# Interface replacements in a nanobody designed against an ascorbate-specific EIIA component

The target is the ascorbate-specific PTS system EIIA component from the Terrabacteria group: MSWISPETVLINVPAQDWQEAVQAAGHLLVKAGAAEPRYLDAMIRTVAELGPYIVLVPGMAMPHARPEDGALKVGFAAITLDHPIEFGNLDNDPVRLVIAFCAPDSDAHIQSLTQLARALGEPGFVERAVAATTTEELAEILNRGKQQP

The starting binder is a 126-residue nanobody: QVQLVESGGGPVEAGGSLRLSCAASGRTSRIFNMAWFRQAPGKEREFLSVLLLPFDLTSIADSVKGRFTMSRDPAKITVYLQMNGLKPEDTAVYYCAAMHLGRGEDPKSYEDYDDWGQGTQVTVSS

Co-folded model of the target and the binder:
Amino acid sequence: MSWISPETVLINVPAQDWQEAVQAAGHLLVKAGAAEPRYLDAMIRTVAELGPYIVLVPGMAMPHARPEDGALKVGFAAITLDHPIEFGNLDNDPVRLVIAFCAPDSDAHIQSLTQLARALGEPGFVERAVAATTTEELAEILNRGKQQP
Amino acid sequence: QVQLVESGGGPVEAGGSLRLSCAASGRTSRIFNMAWFRQAPGKEREFLSVLLLPFDLTSIADSVKGRFTMSRDPAKITVYLQMNGLKPEDTAVYYCAAMHLGRGEDPKSYEDYDDWGQGTQVTVSS
């Protein structure tokens, strides 16, 4: 049912730039045992190379790397930022919500990513996520991709 | 509205290879994933592969795993299906399909796809 837990969620993270934000979200994946530390380095490279593509909708970035860059198991981590941060997407910046993910292969998480895509399409989703006041609330918002807020 | 155009089909001998392509145009900003399906005469459309565009991640149906691979052109919304080791039973019309951000149902179910190409015929002779 749930694809993200409160243990991999933080709210109001005080990151100074996009690199710190990505590191904070990616560290949650490493702490949970879902990815090796080198996956963080790969995520930073991917964001630097793909920039605009990882800011999927206004206010939300979804950093990731390839499975071979150190993904150990399916993992998702989410943070909200205490200040908006520029990631380099002129249309969708600034970012307040960062969702990092990893998977050891594509099949392992296709359904979870599809559920997330439904949530991303809901009106006001990013605003609701950023307004969350607890990690449990944010995790619930993220896990309800098929339901009303 | 999104327009999808498949190309690269045709006749091929058993054991041969083909590379199909699908170019997306129109209102492509909301496409979340693109997929390949095929339909043999008298059968339902069969899922072959899907690519989740934001993540550059693919899933391949077990029936063709090891023979078919899916990829994309990073510079544009174009996806490819590389088909190797083709067999007569691979004879079918091959379709490209796209699902919008917000659909969020089953990426392997043809009923959940919003836009479809016209299809390209692949005919594998013995």

Numbering is sequential along each chain and follows no antibody scheme. All structures and binding outcomes are computed predictions, with no experimental support.

The site combines a helical surface, including target D107, H109, I110, L113, T114, A117 and R118, with loops bearing target L56, M62, H64 and P67. The binder's CDR2 spans both parts, while CDR1 and CDR3 rest on the helical surface. Each mutant is built on and compared with the current lead, initially the starting binder.

## 1. L57N/G102Q

L57N/G102Q is predicted to reduce affinity sharply, and no reliable complex emerges. In the current lead, CDR2 L57 lies against target P67 and H109, and CDR3 G102 forms a backbone hydrogen bond with target A117. Asparagine may weaken the packing, or glutamine may crowd the backbone contact.

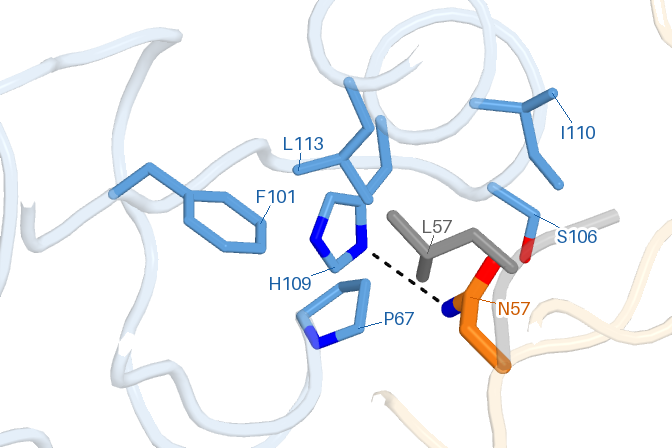
L57N is shown with the old side chain in gray, the new one in orange, and target residues including P67 and H109 in blue. These views use one predicted model apiece and draw its polar contacts as dashes; the text follows the consensus of the predictions, so the two can differ.

## 2. F55T/R103G

With F55T/R103G, binding is expected to strengthen, and this mutant becomes the current lead. CDR2 F55 contacts target M62, H64, F101 and L113, whereas threonine meets target H64 and H109. CDR3 position 103 only grazes target R118 in either form. Binder N33 and M99 gain contacts with target T114, suggesting that reduced bulk lets the loops settle better.

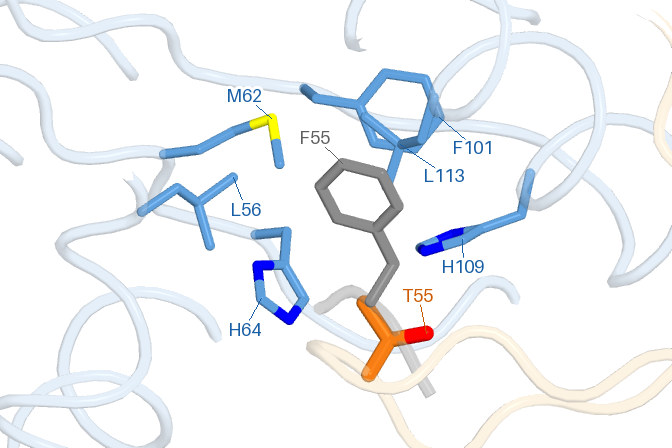
F55T is shown with target M62, H64, F101 and H109.

## 3. F32W/G104F

F32W/G104F greatly hurts predicted binding, leaving no dependable pose. CDR1 F32 rests on target L113, T114 and A117, while CDR3 G104 skims target T114 and R118. Both replacements add bulk that may not fit against the helix.

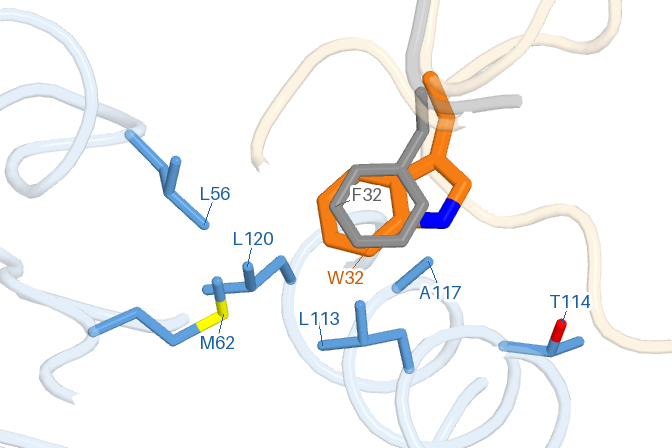
F32W is shown with target L113, T114 and A117.

## 4. L53I/P107L

When L53I/P107L is modelled, the complex is strongly destabilized and its geometry becomes uncertain. CDR2 L53 has no persistent target contact, but CDR3 P107 sits against target I110, Q111 and T114. Leucine may be too large there, although an indirect effect of L53I remains possible.

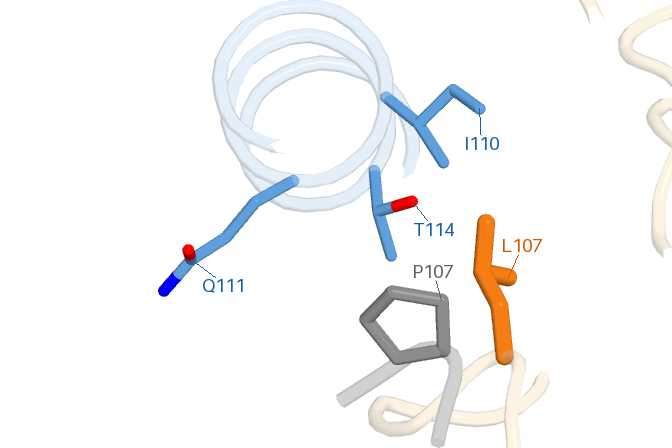
P107L is shown with target I110, Q111 and T114.

## 5. G104S/P107V

In short, the prediction for G104S/P107V is far worse, with no trustworthy placement of the binder. Both CDR3 positions lie near target T114. Branched valine may crowd the helix, and serine may restrict a turn that relies on glycine.

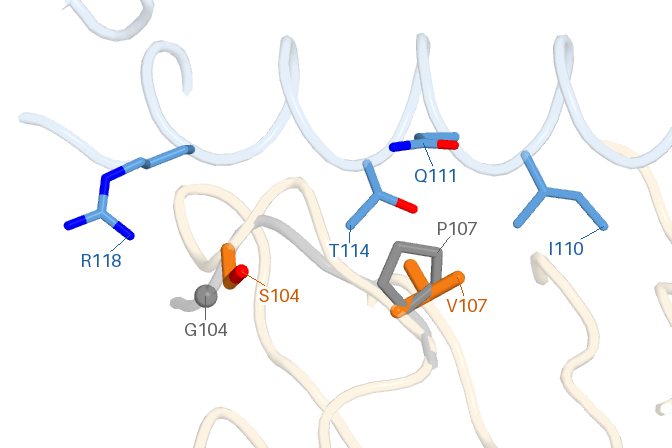
G104S/P107V is overlaid on the earlier design's pose, with target I110, Q111, T114 and R118.

## 6. T55W/L101R

Against the current lead, T55W/L101R is predicted to bind far worse, and its pose is unresolved. Tryptophan adds a large ring where CDR2 T55 meets target H64 and H109. Arginine puts a charge where CDR3 L101 covers nonpolar target A117 and L120. Either could disrupt the fit.

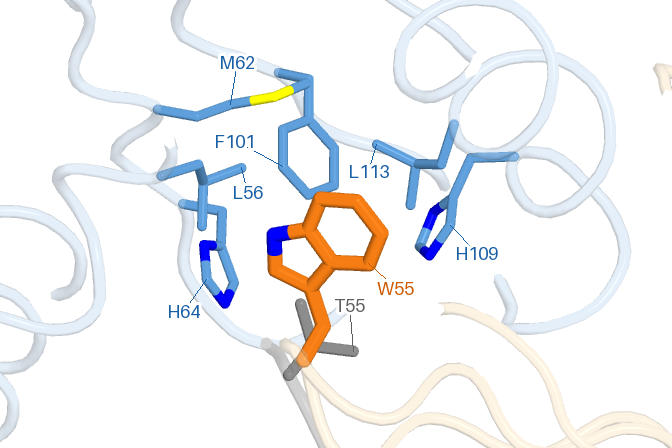
T55W is shown with target M62, H64 and H109.

## 7. L52V/P107A

L52V/P107A is predicted to enhance affinity and becomes the current lead. At CDR2 position 52, valine keeps leucine's contact with target I110 but not L113. CDR3 A107 retains target T114 and trades proline's packing against target I110 and Q111 for a backbone hydrogen bond to Q111, plausibly because alanine has a free backbone NH. Hydrogen bonds also appear from binder T55 to target H109 and from binder D106 to target Q111.

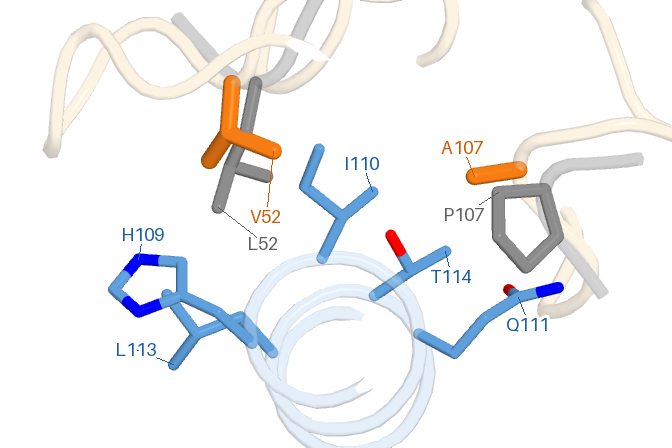
L52V/P107A is shown with target I110, Q111, L113 and T114.

## 8. P54L/K108Y

With P54L/K108Y, binding is expected to tighten, making this mutant the current lead. CDR2 P54 touches target L56, whereas the longer leucine reaches target M62 and H64. In CDR3, tyrosine exchanges lysine's salt bridge with target D107 for a hydrogen bond and also lies against target Q111. The added packing may outweigh the lost charge pair.

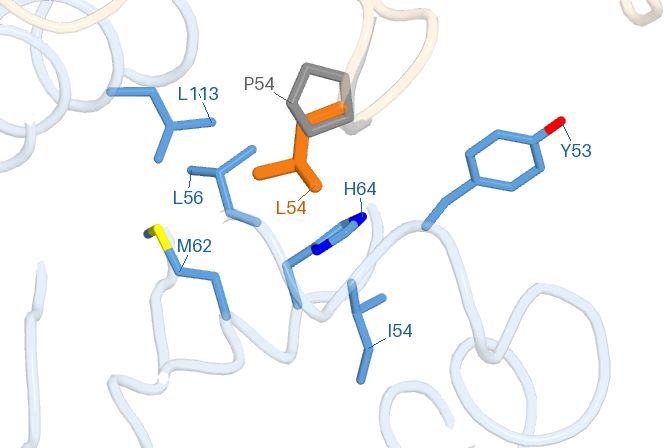
P54L is shown with target L56, M62 and H64.

## 9. F32V/V52M

F32V/V52M hurts predicted binding. CDR1 F32 spans target L56, L113 and A117, of which valine reaches only A117. CDR2 M52 adds target L113 to its I110 contact, but binder T55 loses its hydrogen bond to target H109. The extra CDR2 packing apparently fails to offset these losses.

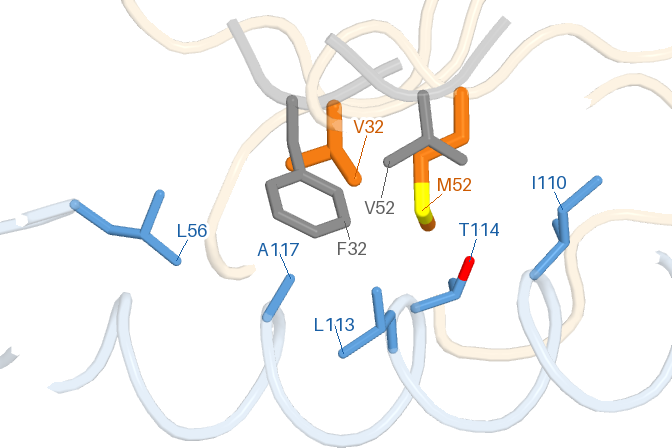
F32V/V52M is shown with target L56, I110, L113 and A117.

## 10. F32L/G102T

Modelling F32L/G102T gives a much less stable complex. At CDR1 position 32, leucine loses target L56 and gains target T114. CDR3 T102 touches target G121 but lacks glycine's backbone bond to target A117. Binder L101 also leaves target A117 and bonds to the backbone of target R118, suggesting an unfavorable shift of the loop.

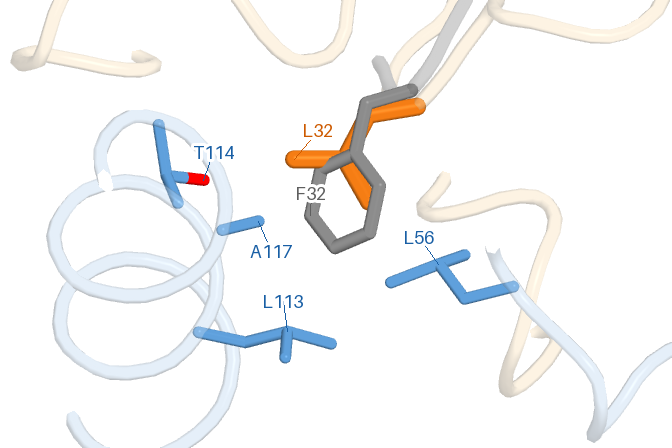
F32L is shown with target L56, L113, T114 and A117.

## 11. F32W/T55S

Put simply, the computed outcome of F32W/T55S is worse. CDR1 W32 contacts the same target residues as phenylalanine, so its effect is unclear. CDR2 S55 keeps the hydrogen bond to target H109 but loses target H64, which suggests that threonine's methyl group provides useful packing.

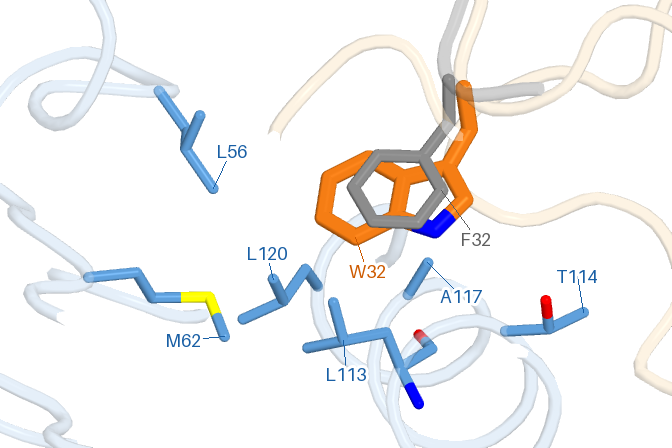
F32W is shown with target L56, L113 and A117.

## 12. L57Q/G103P

Compared with the current lead, L57Q/G103P has weaker predicted binding. CDR2 Q57 retains target P67 and H109 and replaces packing against target S106 with a hydrogen bond. CDR3 position 103 still only brushes target R118. These contacts do not explain the decline, though desolvating an amide or stiffening the loop could contribute.

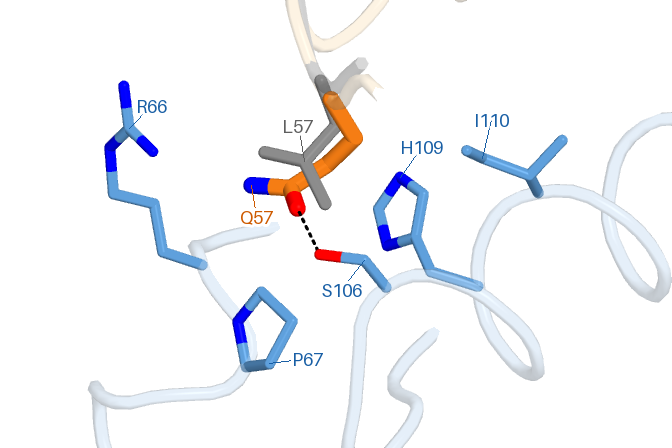
L57Q is shown with target P67, S106 and H109.

## 13. L54H/G102V

L54H/G102V is predicted to lower affinity greatly and yields no credible pose. Histidine adds a polar ring where CDR2 L54 meets target M62 and H64. Valine may obstruct the close approach of CDR3 to target A117, consistent with the glutamine and threonine mutants at binder position 102.

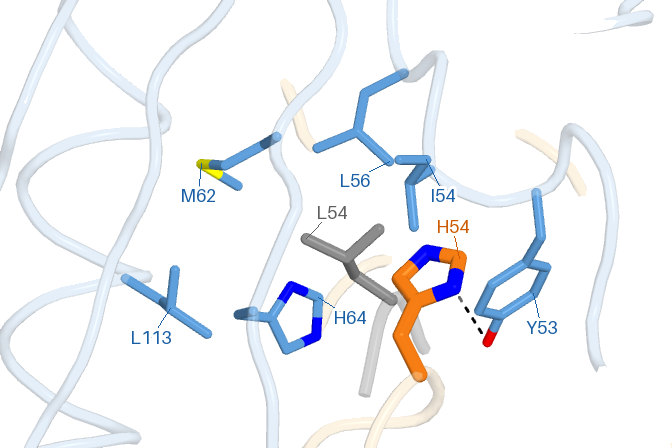
L54H is shown with target L56, M62 and H64.

## 14. G103S/Y108R

With G103S/Y108R, binding is expected to weaken. CDR3 R108 forms a salt bridge with target D107 in place of tyrosine's hydrogen bond, but loses target Q111. Binder position 103 remains peripheral, near target R118. As with lysine, charge pairing seems less useful than the ring's packing.

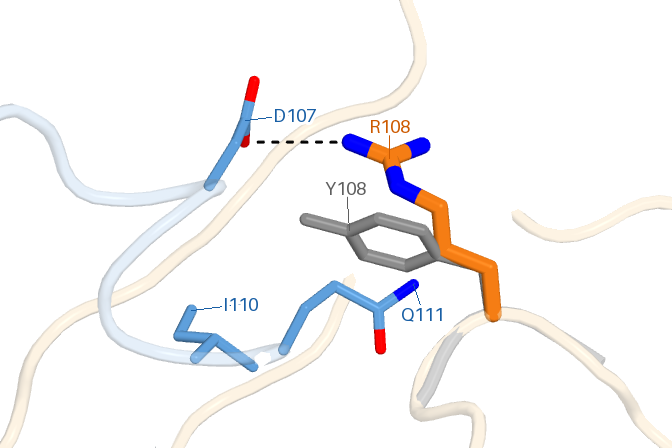
Y108R is shown with target D107, I110 and Q111.

## 15. N33T/Y108N

N33T/Y108N severely hurts predicted binding. CDR1 T33 loses asparagine's hydrogen bond to target T114, while CDR3 N108 loses the bond to target D107 and scarcely reaches target Q111. Both side chains may be too short. Binder D106 and A107 also lose their hydrogen bonds to target Q111.

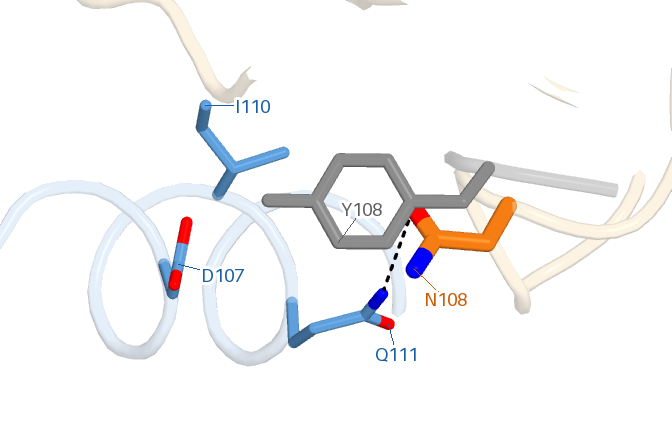
Y108N is shown with target D107, I110 and Q111.

## 16. L54F/A107K

When L54F/A107K is modelled, the complex is greatly destabilized and cannot be placed reliably. Phenylalanine may overfill the space that CDR2 L54 occupies beside target M62 and H64. Lysine adds length and charge where CDR3 A107 closely approaches target Q111 and T114.

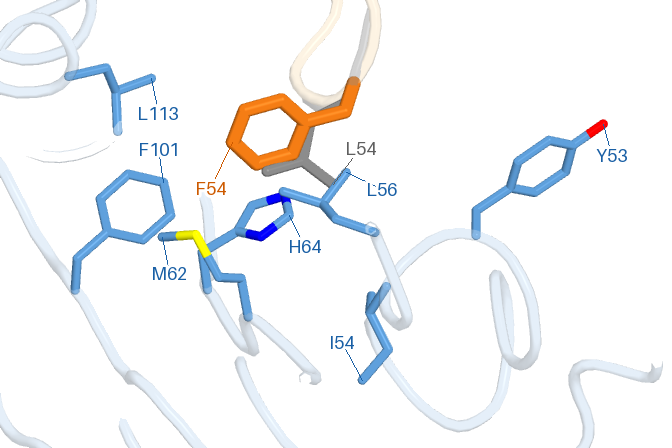
L54F is shown with target M62, H64 and F101.

## 17. T55Y/L101F

Relative to the current lead, T55Y/L101F is predicted to bind worse. CDR2 Y55 keeps target H64 and reaches target P67, F101 and the A103 backbone, but gives up target H109. Binder L57 loses target P67, S106 and H109, possibly displaced by the ring. In CDR3, phenylalanine retains target L56 and A117 but lacks leucine's contact with target L120.

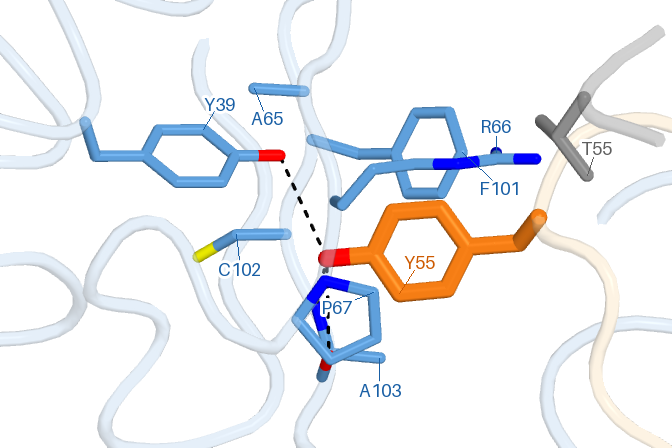
T55Y is shown with target P67, F101 and A103.

## Final design and interface preferences

The best design is mutant 8, which carries L52V/P54L/F55T/R103G/P107A/K108Y. Its interface is modelled with confidence, and its predicted binding is far better than that of the starting binder.

Its sequence is: QVQLVESGGGPVEAGGSLRLSCAASGRTSRIFNMAWFRQAPGKEREFLSVLVLLTDLTSIADSVKGRFTMSRDPAKITVYLQMNGLKPEDTAVYYCAAMHLGGGEDAYSYEDYDDWGQGTQVTVSS

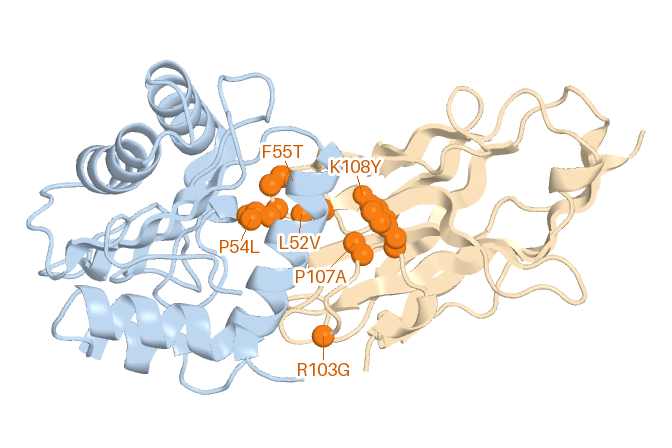
The final complex shows the target in pale blue and the binder in pale orange, with side chains that differ from the start as orange spheres.

Because every mutant pairs two replacements, preferences at single positions are inferences.

In CDR2, the predictions favor moderate size. Binder L54 covers target M62 and H64, binder T55 supplies compact packing and a hydrogen bond to target H109, and aliphatic binder V52 and L57 meet target I110 and P67, respectively. The nonpolar patch around target L56 and A117 suits phenylalanine at binder position 32 and leucine at 101.

Along the helical surface, the predictions favor small residues that allow backbone hydrogen bonds, with binder G102 at target A117 and binder A107 at target Q111. Polar side chains complete the interface: binder N33 bonds to target T114, binder D106 to target Q111, and binder Y108 to target D107, while binder E105 pairs with target R118.

On the binder, the predictions disfavor replacing glycine at 102 or 104, large side chains at 107, aromatic rings at 54 or 55, amides at 57, and exchanging F32, L101 or Y108 for any of the alternatives tried.